User: The target is thioredoxin from Bacteroidia.

Target sequence: MNQRFLNIIKSSKPVVVDFYADWCGPCKAVLPILKKVKEEVKGVRIVKVDVDRNPIIASHFKVHRIPTLIVFKNGEPIWTHEGAFCLEKLKSVLQETKVEK

Starting nanobody sequence: QVQLVESGGGVVQPGRSLRLSCAASGSTFSLYFMGWYRQAPGKQRELVASISPDGSSTNYADSVKGRFTISRDNSKNTMYLQMNSLKPEDTAVYYCYAVREVGLSESSIKFEGYWGQGTQVTVSS

Computed backbone of the complex, before any changes:
Amino acid sequence: MNQRFLNIIKSSKPVVVDFYADWCGPCKAVLPILKKVKEEVKGVRIVKVDVDRNPIIASHFKVHRIPTLIVFKNGEPIWTHEGAFCLEKLKSVLQETKVEK
Amino acid sequence: QVQLVESGGGVVQPGRSLRLSCAASGSTFSLYFMGWYRQAPGKQRELVASISPDGSSTNYADSVKGRFTISRDNSKNTMYLQMNSLKPEDTAVYYCYAVREVGLSESSIKFEGYWGQGTQVTVSS
Repeated sequence: MNQRFLNIIKSSKPVVVDFYADWCGPCKAVLPILKKVKEEVKGVRIVKVDVDRNPIIASHFKVHRIPTLIVFKNGEPIWTHEGAFCLEKLKSVLQETKVEK
Repeated sequence: QVQLVESGGGVVQPGRSLRLSCAASGSTFSLYFMGWYRQAPGKQRELVASISPDGSSTNYADSVKGRFTISRDNSKNTMYLQMNSLKPEDTAVYYCYAVREVGLSESSIKFEGYWGQGTQVTVSS
């Protein structure tokens, strides 16, 4: 599996991974939501994974539908969502994972 | 489902050319997004080139741009990789990959991917 991707998701800060493909119309609706999350939630990293170019990453995390979001912290998936989602649910998940001590 | 069989690998000297083929059977070839991956000893499998179902869009790894050309002939259910100006760094097992969408729901698309068995390319003097 891609070593650079593995290093990215090991972060102690949450990493939002957006699984997409260029042929995926519904995937385009995720972009404005992720932009708002980046603006409104500090300390979050957003990474996009093209499933056509990264079939091994997609297979490892059992991604069979797109768009799929996976939030990682310390190398582990802590939240997974397929398809449409709302901004507030993602923000809530990210706020909870940033709780210190 | 689709079965993929690679051919055309071999041992060649630096600077020479090889042409890989990936023959598909068992399903409609023209529906698949396809690509070539390679894996060198001790390294991770990496994308080399990819091509859209109708052949209109291609993508290449930086390390092969200008030397490799991906193509497909949907009438022959075959994808090709023309590898020119081969270098020792191109030594790897080359894999064919195919993926297609298989279902649409309200807000997501299910997809399925398939791998070939691989063909060895060795570039050495």

All structures and binding effects here are computational predictions, not experimental measurements.

Numbering sequentially along each chain, what happens with Y97R and F111K in the binder's CDR3?

Reply: Predicted binding is much weaker, so the starting design remains the running best. Originally, binder Y97 rests on target P55, and F111 nestles among target W23, V51, V63, H64, R65 and I66. The mutant cannot be placed reliably. A charged lysine may suit that partly hydrophobic pocket poorly, though this design does not separate the mutations.

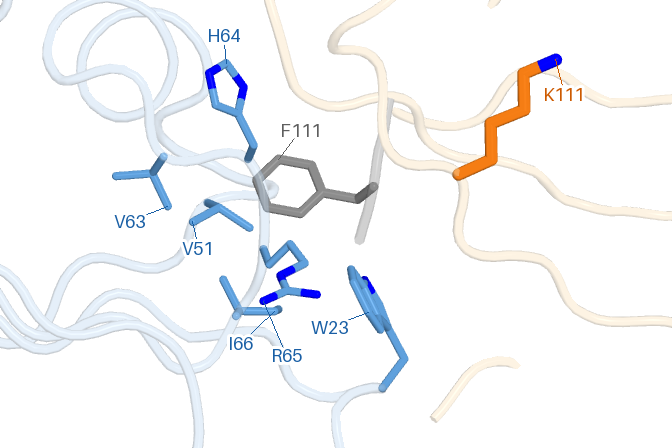
F111K is shown with target W23, V51, H64 and I66, with the old side chain gray, the new one orange and target residues blue. These views use one predicted model apiece and draw its polar contacts as dashes; the discussion ignores those that don't recur across predictions.

User: What about N59F in CDR2 with F111Y?

Reply: The modelled interaction gets stronger, making this the running best. Binder N59 only grazes target R53, whereas F59 lies against it. Y111 keeps a ring in the pocket and the backbone hydrogen bond with target H64, and adds a hydrogen bond to the backbone of target V63. Either mutation could account for the gain.

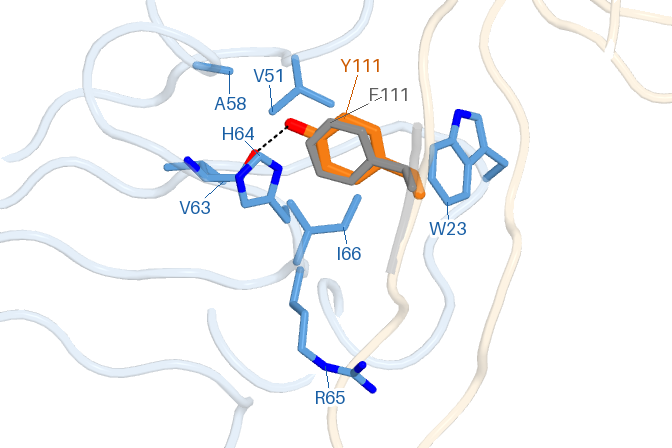
F111Y is shown among target W23, V51, V63, H64 and I66.

User: How do E101F and K110W in CDR3 fare?

Reply: They make predicted binding far weaker and are dropped. In the running best, E101 brushes target W23 and K110 leans on target R65. The mutant has no dependable bound arrangement; perhaps the loop cannot accommodate bulky rings in place of flexible, charged side chains.

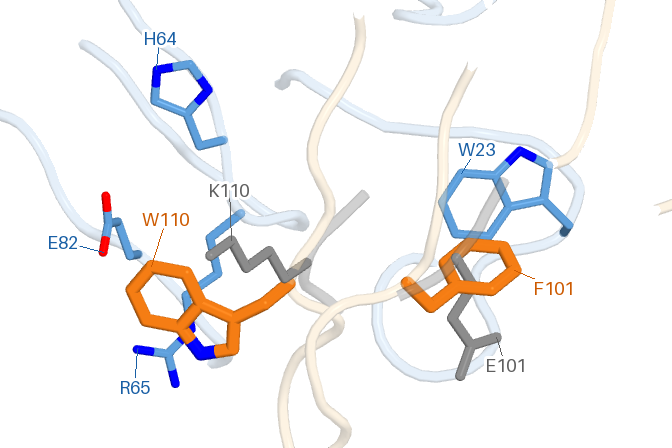
K110W and E101F are shown with target W23, H64, R65 and E82.

User: And F33L in CDR1 with S108M in CDR3?

Reply: Predicted binding is weaker, so neither is kept. Binder F33 sits against target W23, which L33 hardly reaches. M108 touches target R65, E82 and G83 but lacks serine's hydrogen bond to R65. Losing the ring, the hydroxyl or both may outweigh the added contact.

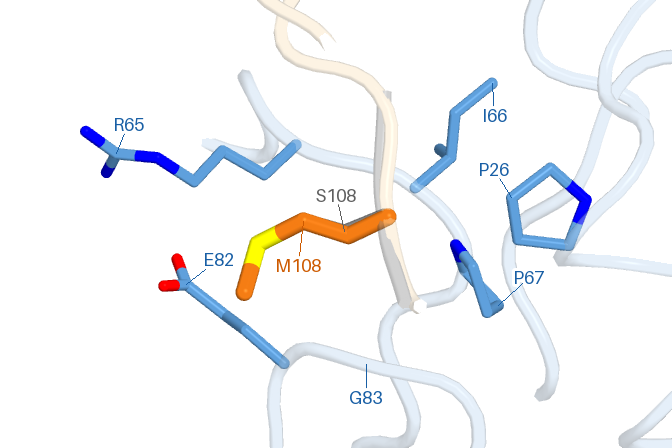
S108M is shown near target R65, E82 and G83.

User: What does Y97R do alone?

Reply: The modelled interaction gets much stronger, and this becomes the running best. Binder R97 rests on target P55 just as tyrosine does, so the contacts do not explain the gain. Attraction to nearby target D52 is conceivable, but no salt bridge appears. The result suggests that F111K is the harmful mutation in the first design, although the backgrounds differ.

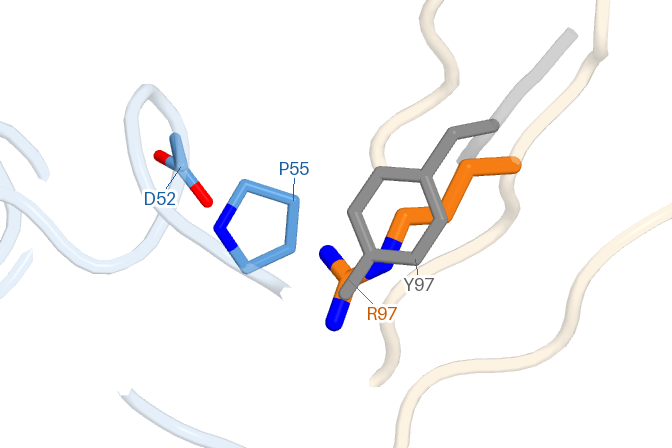
Y97R is shown beside target D52 and P55.

User: What follows from F33M with S108R?

Reply: Predicted binding is far weaker, and the running best stands. The mutations remove the ring against target W23 and the hydroxyl that bonds to target R65, and the resulting complex is too uncertain to interpret. Binder R108 might crowd or repel R65, but F33M could also contribute.

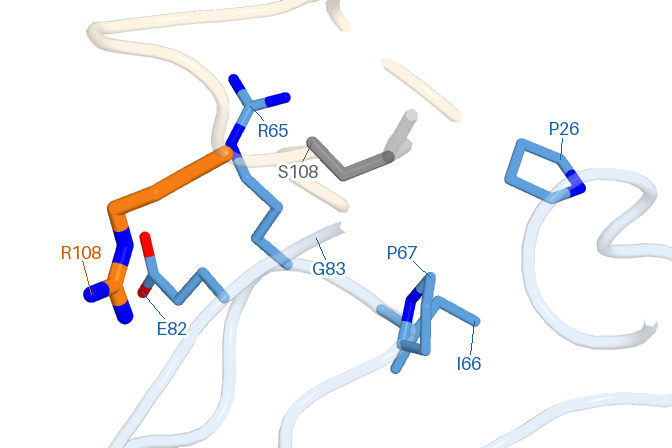
S108R is laid onto the earlier design's pose near target R65, E82 and G83.

User: How about S107G and S108D in CDR3?

Reply: With this pair the modelled interaction gets much weaker, so both serines stay. Binder S107 lies against target G83 and A84 and hydrogen-bonds to the A84 backbone, while S108 bonds to target R65. No reliable placement emerges for the mutant. Both hydroxyls are gone, and glycine may also loosen the loop.

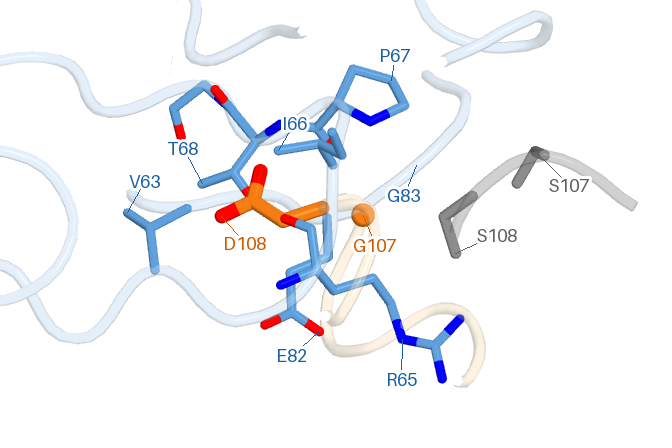
S107G and S108D are laid onto the earlier design's pose near target R65, I66, E82 and G83.

User: What about G103E and S105G in the same loop?

Reply: Predicted binding is stronger, and both enter the running best. Binder G103 scarcely meets target R65, but E103 forms a salt bridge with it. Position 105 only skims R65 before and after. The charge pairing is the likelier cause, though the mutations are not tested separately.

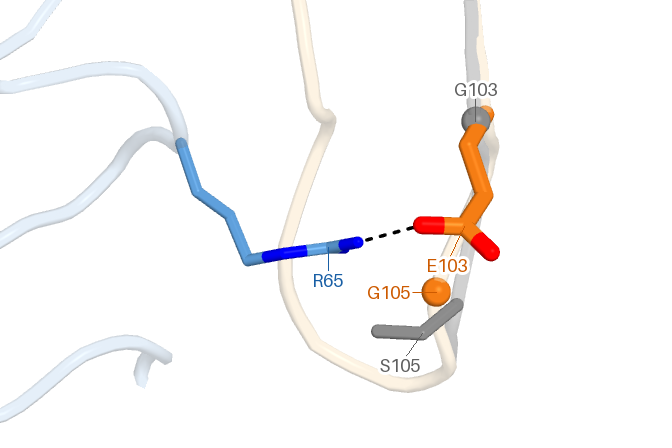
G103E and S105G are shown with target R65.

User: What does F33Y do?

Reply: Predicted binding is essentially unchanged, so the running best keeps F33. Either ring sits against target W23, and the added hydroxyl finds no evident partner.

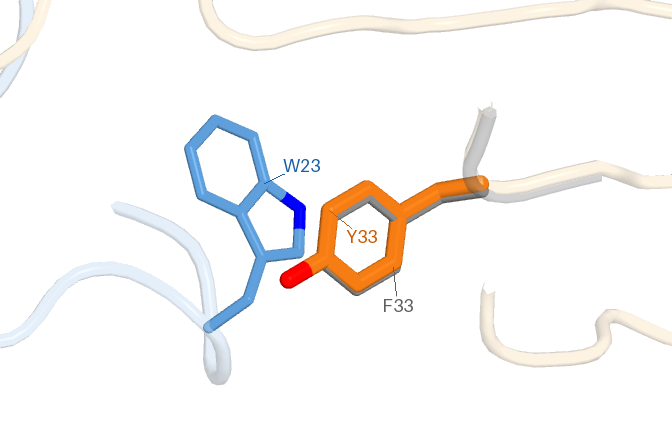
F33Y is shown beside target W23.

User: And R97K together with Y111R?

Reply: The modelled interaction gets far weaker, and neither is retained. In the running best, R97 only brushes target P55, while Y111 fits among target W23, V51, H64 and I66. The mutant's contacts cannot be assigned with confidence. As with F111K, a positive charge in the pocket is a plausible problem, though losing R97 may matter too.

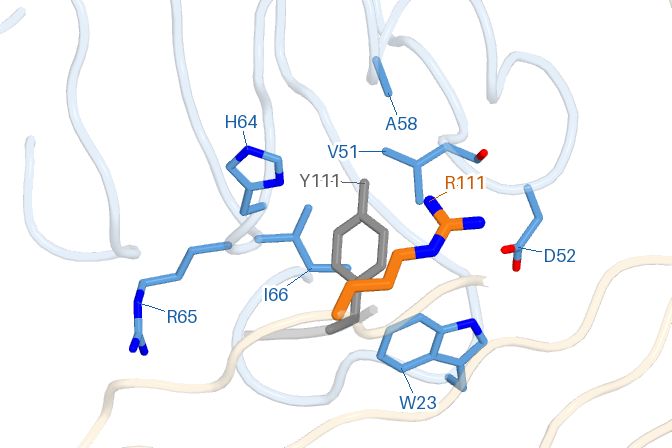
Y111R is laid onto the earlier design's pose among target W23, V51, H64 and I66.

User: How does E103D with Y111I compare?

Reply: Predicted binding is much weaker, leaving the running best in place. Binder D103 keeps the negative charge but loses the salt bridge to target R65, probably because it is shorter. I111 still touches target W23, H64 and I66, but gives up V51 and the hydrogen bond to the V63 backbone. Either loss of reach could be costly.

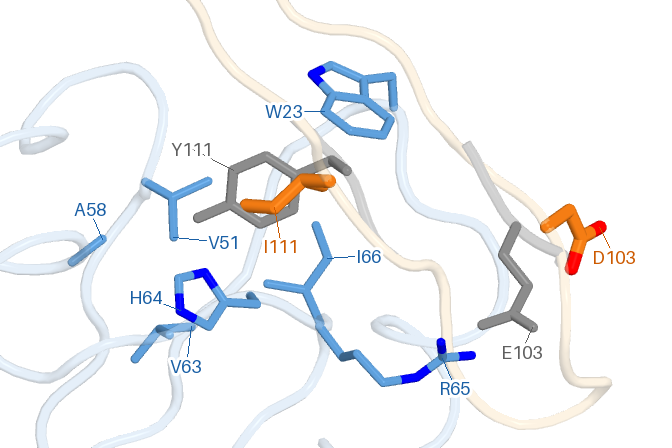
Y111I and E103D are shown with target W23, V51, V63, R65 and I66.

User: What happens with Y111W alone?

Reply: The modelled interaction gets weaker, so Y111 stays. Tryptophan keeps the backbone pairing with target H64 and reaches target A58 and R65, but loses the close packing against H64 and the hydrogen bond to target V63. This suggests that tyrosine's shape and hydroxyl matter more than extra aromatic surface.

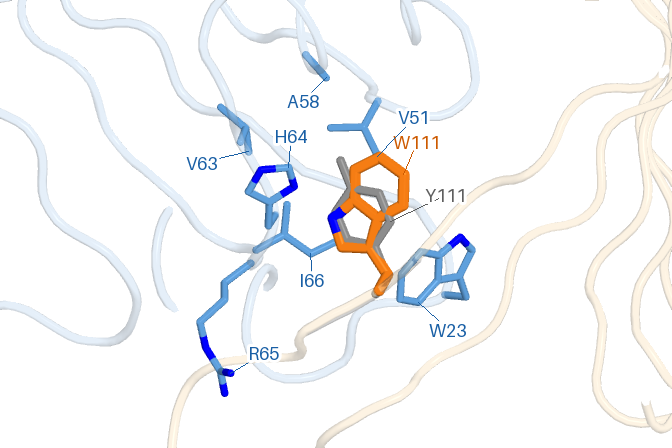
Y111W is shown among target W23, V51, A58, V63, R65 and I66.

User: And E103W?

Reply: Predicted binding is far weaker, and E103 is retained. The salt bridge with target R65 gives way to a glancing touch from tryptophan. Since this is the only mutation, it supports the idea that the charge pairing is valuable.

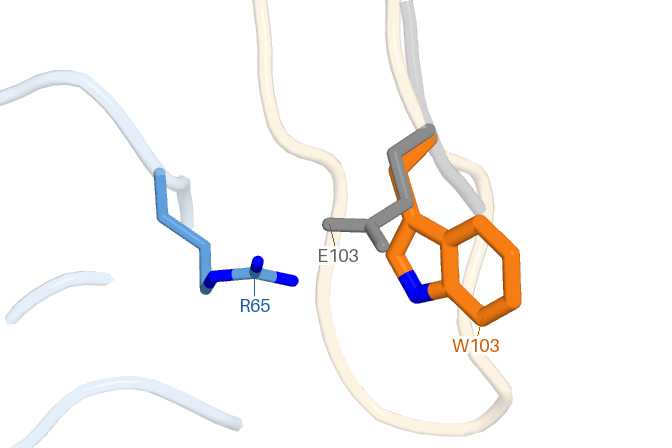
E103W is shown beside target R65.

User: What do S108N and Y111L do together?

Reply: They make the modelled interaction much weaker and are not carried forward. Binder S108 hydrogen-bonds to target R65 and Y111 to the backbone of target V63, whereas the mutant has no trustworthy placement. Leucine lacks the ring and hydroxyl, and asparagine may not match serine's geometry, but their separate effects are unknown.

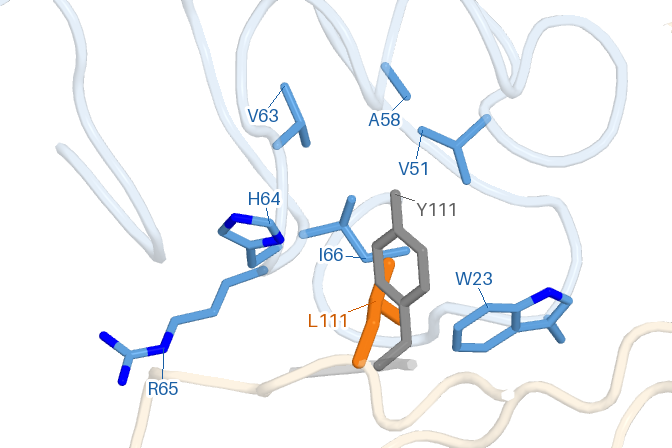
Y111L is shown among target W23, V51, V63, H64 and I66.

User: How does I109R in CDR3 fare?

Reply: Predicted binding is much weaker, so I109 stays. Both side chains lie against target W23, C24 and P26, and the backbone hydrogen bond with target I66 persists, so the contacts alone do not explain the drop. Burying a charge against this nonpolar patch is a likely cost.

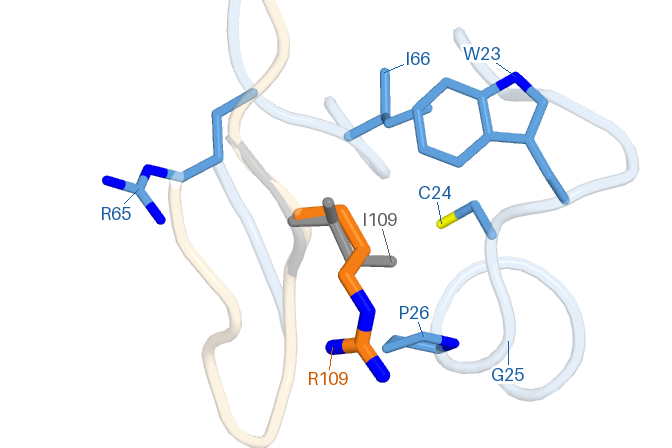
I109R is shown with target W23, C24, P26 and I66.

User: What about S108D by itself?

Reply: The modelled interaction gets far weaker, and the running best keeps S108. Serine hydrogen-bonds to target R65, while the aspartate mutant cannot be positioned reliably. An acid near arginine might seem attractive, but limited room or nearby target E82 may disfavor it. This mutation could also be enough to explain the result of S107G with S108D.

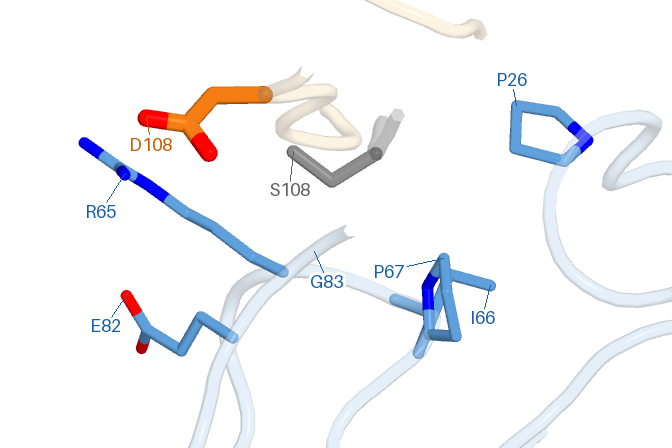
S108D is shown near target R65, P67, E82 and G83.

User: Which design is best overall, and what does this target want from a binder?

Reply: The best design carries N59F, Y97R, G103E, S105G and F111Y. Its predicted binding is much stronger than that of the starting nanobody, and its interface is modelled with confidence.

Final sequence: QVQLVESGGGVVQPGRSLRLSCAASGSTFSLYFMGWYRQAPGKQRELVASISPDGSSTFYADSVKGRFTISRDNSKNTMYLQMNSLKPEDTAVYYCRAVREVELGESSIKYEGYWGQGTQVTVSS

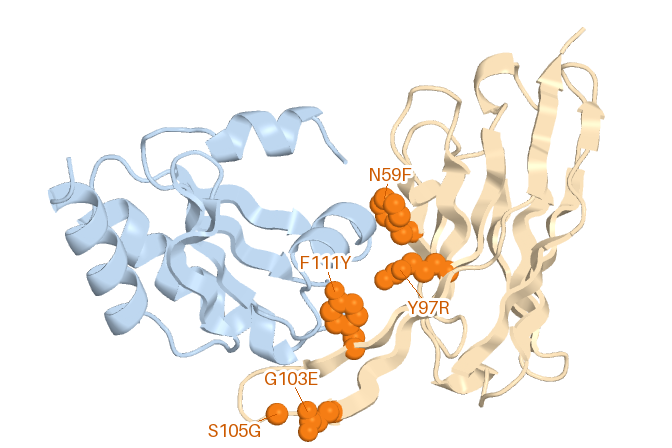
The whole final complex is shown with the target pale blue, the binder pale orange and side chains that differ from the start as orange spheres.

The predictions favor an interface carried mainly by CDR3, with the backbones of binder 109 and 111 paired to target I66 and H64. They favor hydrophobic isoleucine at 109 against target W23, C24 and P26, and tyrosine at 111 to fill the pocket and bond to the backbone of target V63. Target R65 is best met by glutamate at 103, long enough for a salt bridge, and a small, hydrogen-bonding serine at 108. Arginine is strongly preferred to tyrosine at binder 97, for unclear reasons.

Outside CDR3, phenylalanine or tyrosine at binder 33 suits target W23. Binder F59 rests on target R53, though its own contribution, like that of S105G, is not isolated.

The predictions argue against positive charge at binder 109, tryptophan at 103 or 111, and aspartate at 108. With less certainty, because the evidence comes from paired mutations, they also discourage positively charged or aliphatic residues at 111, a shorter acid at 103, other larger residues at 108, and bulky rings at 101 and 110 together.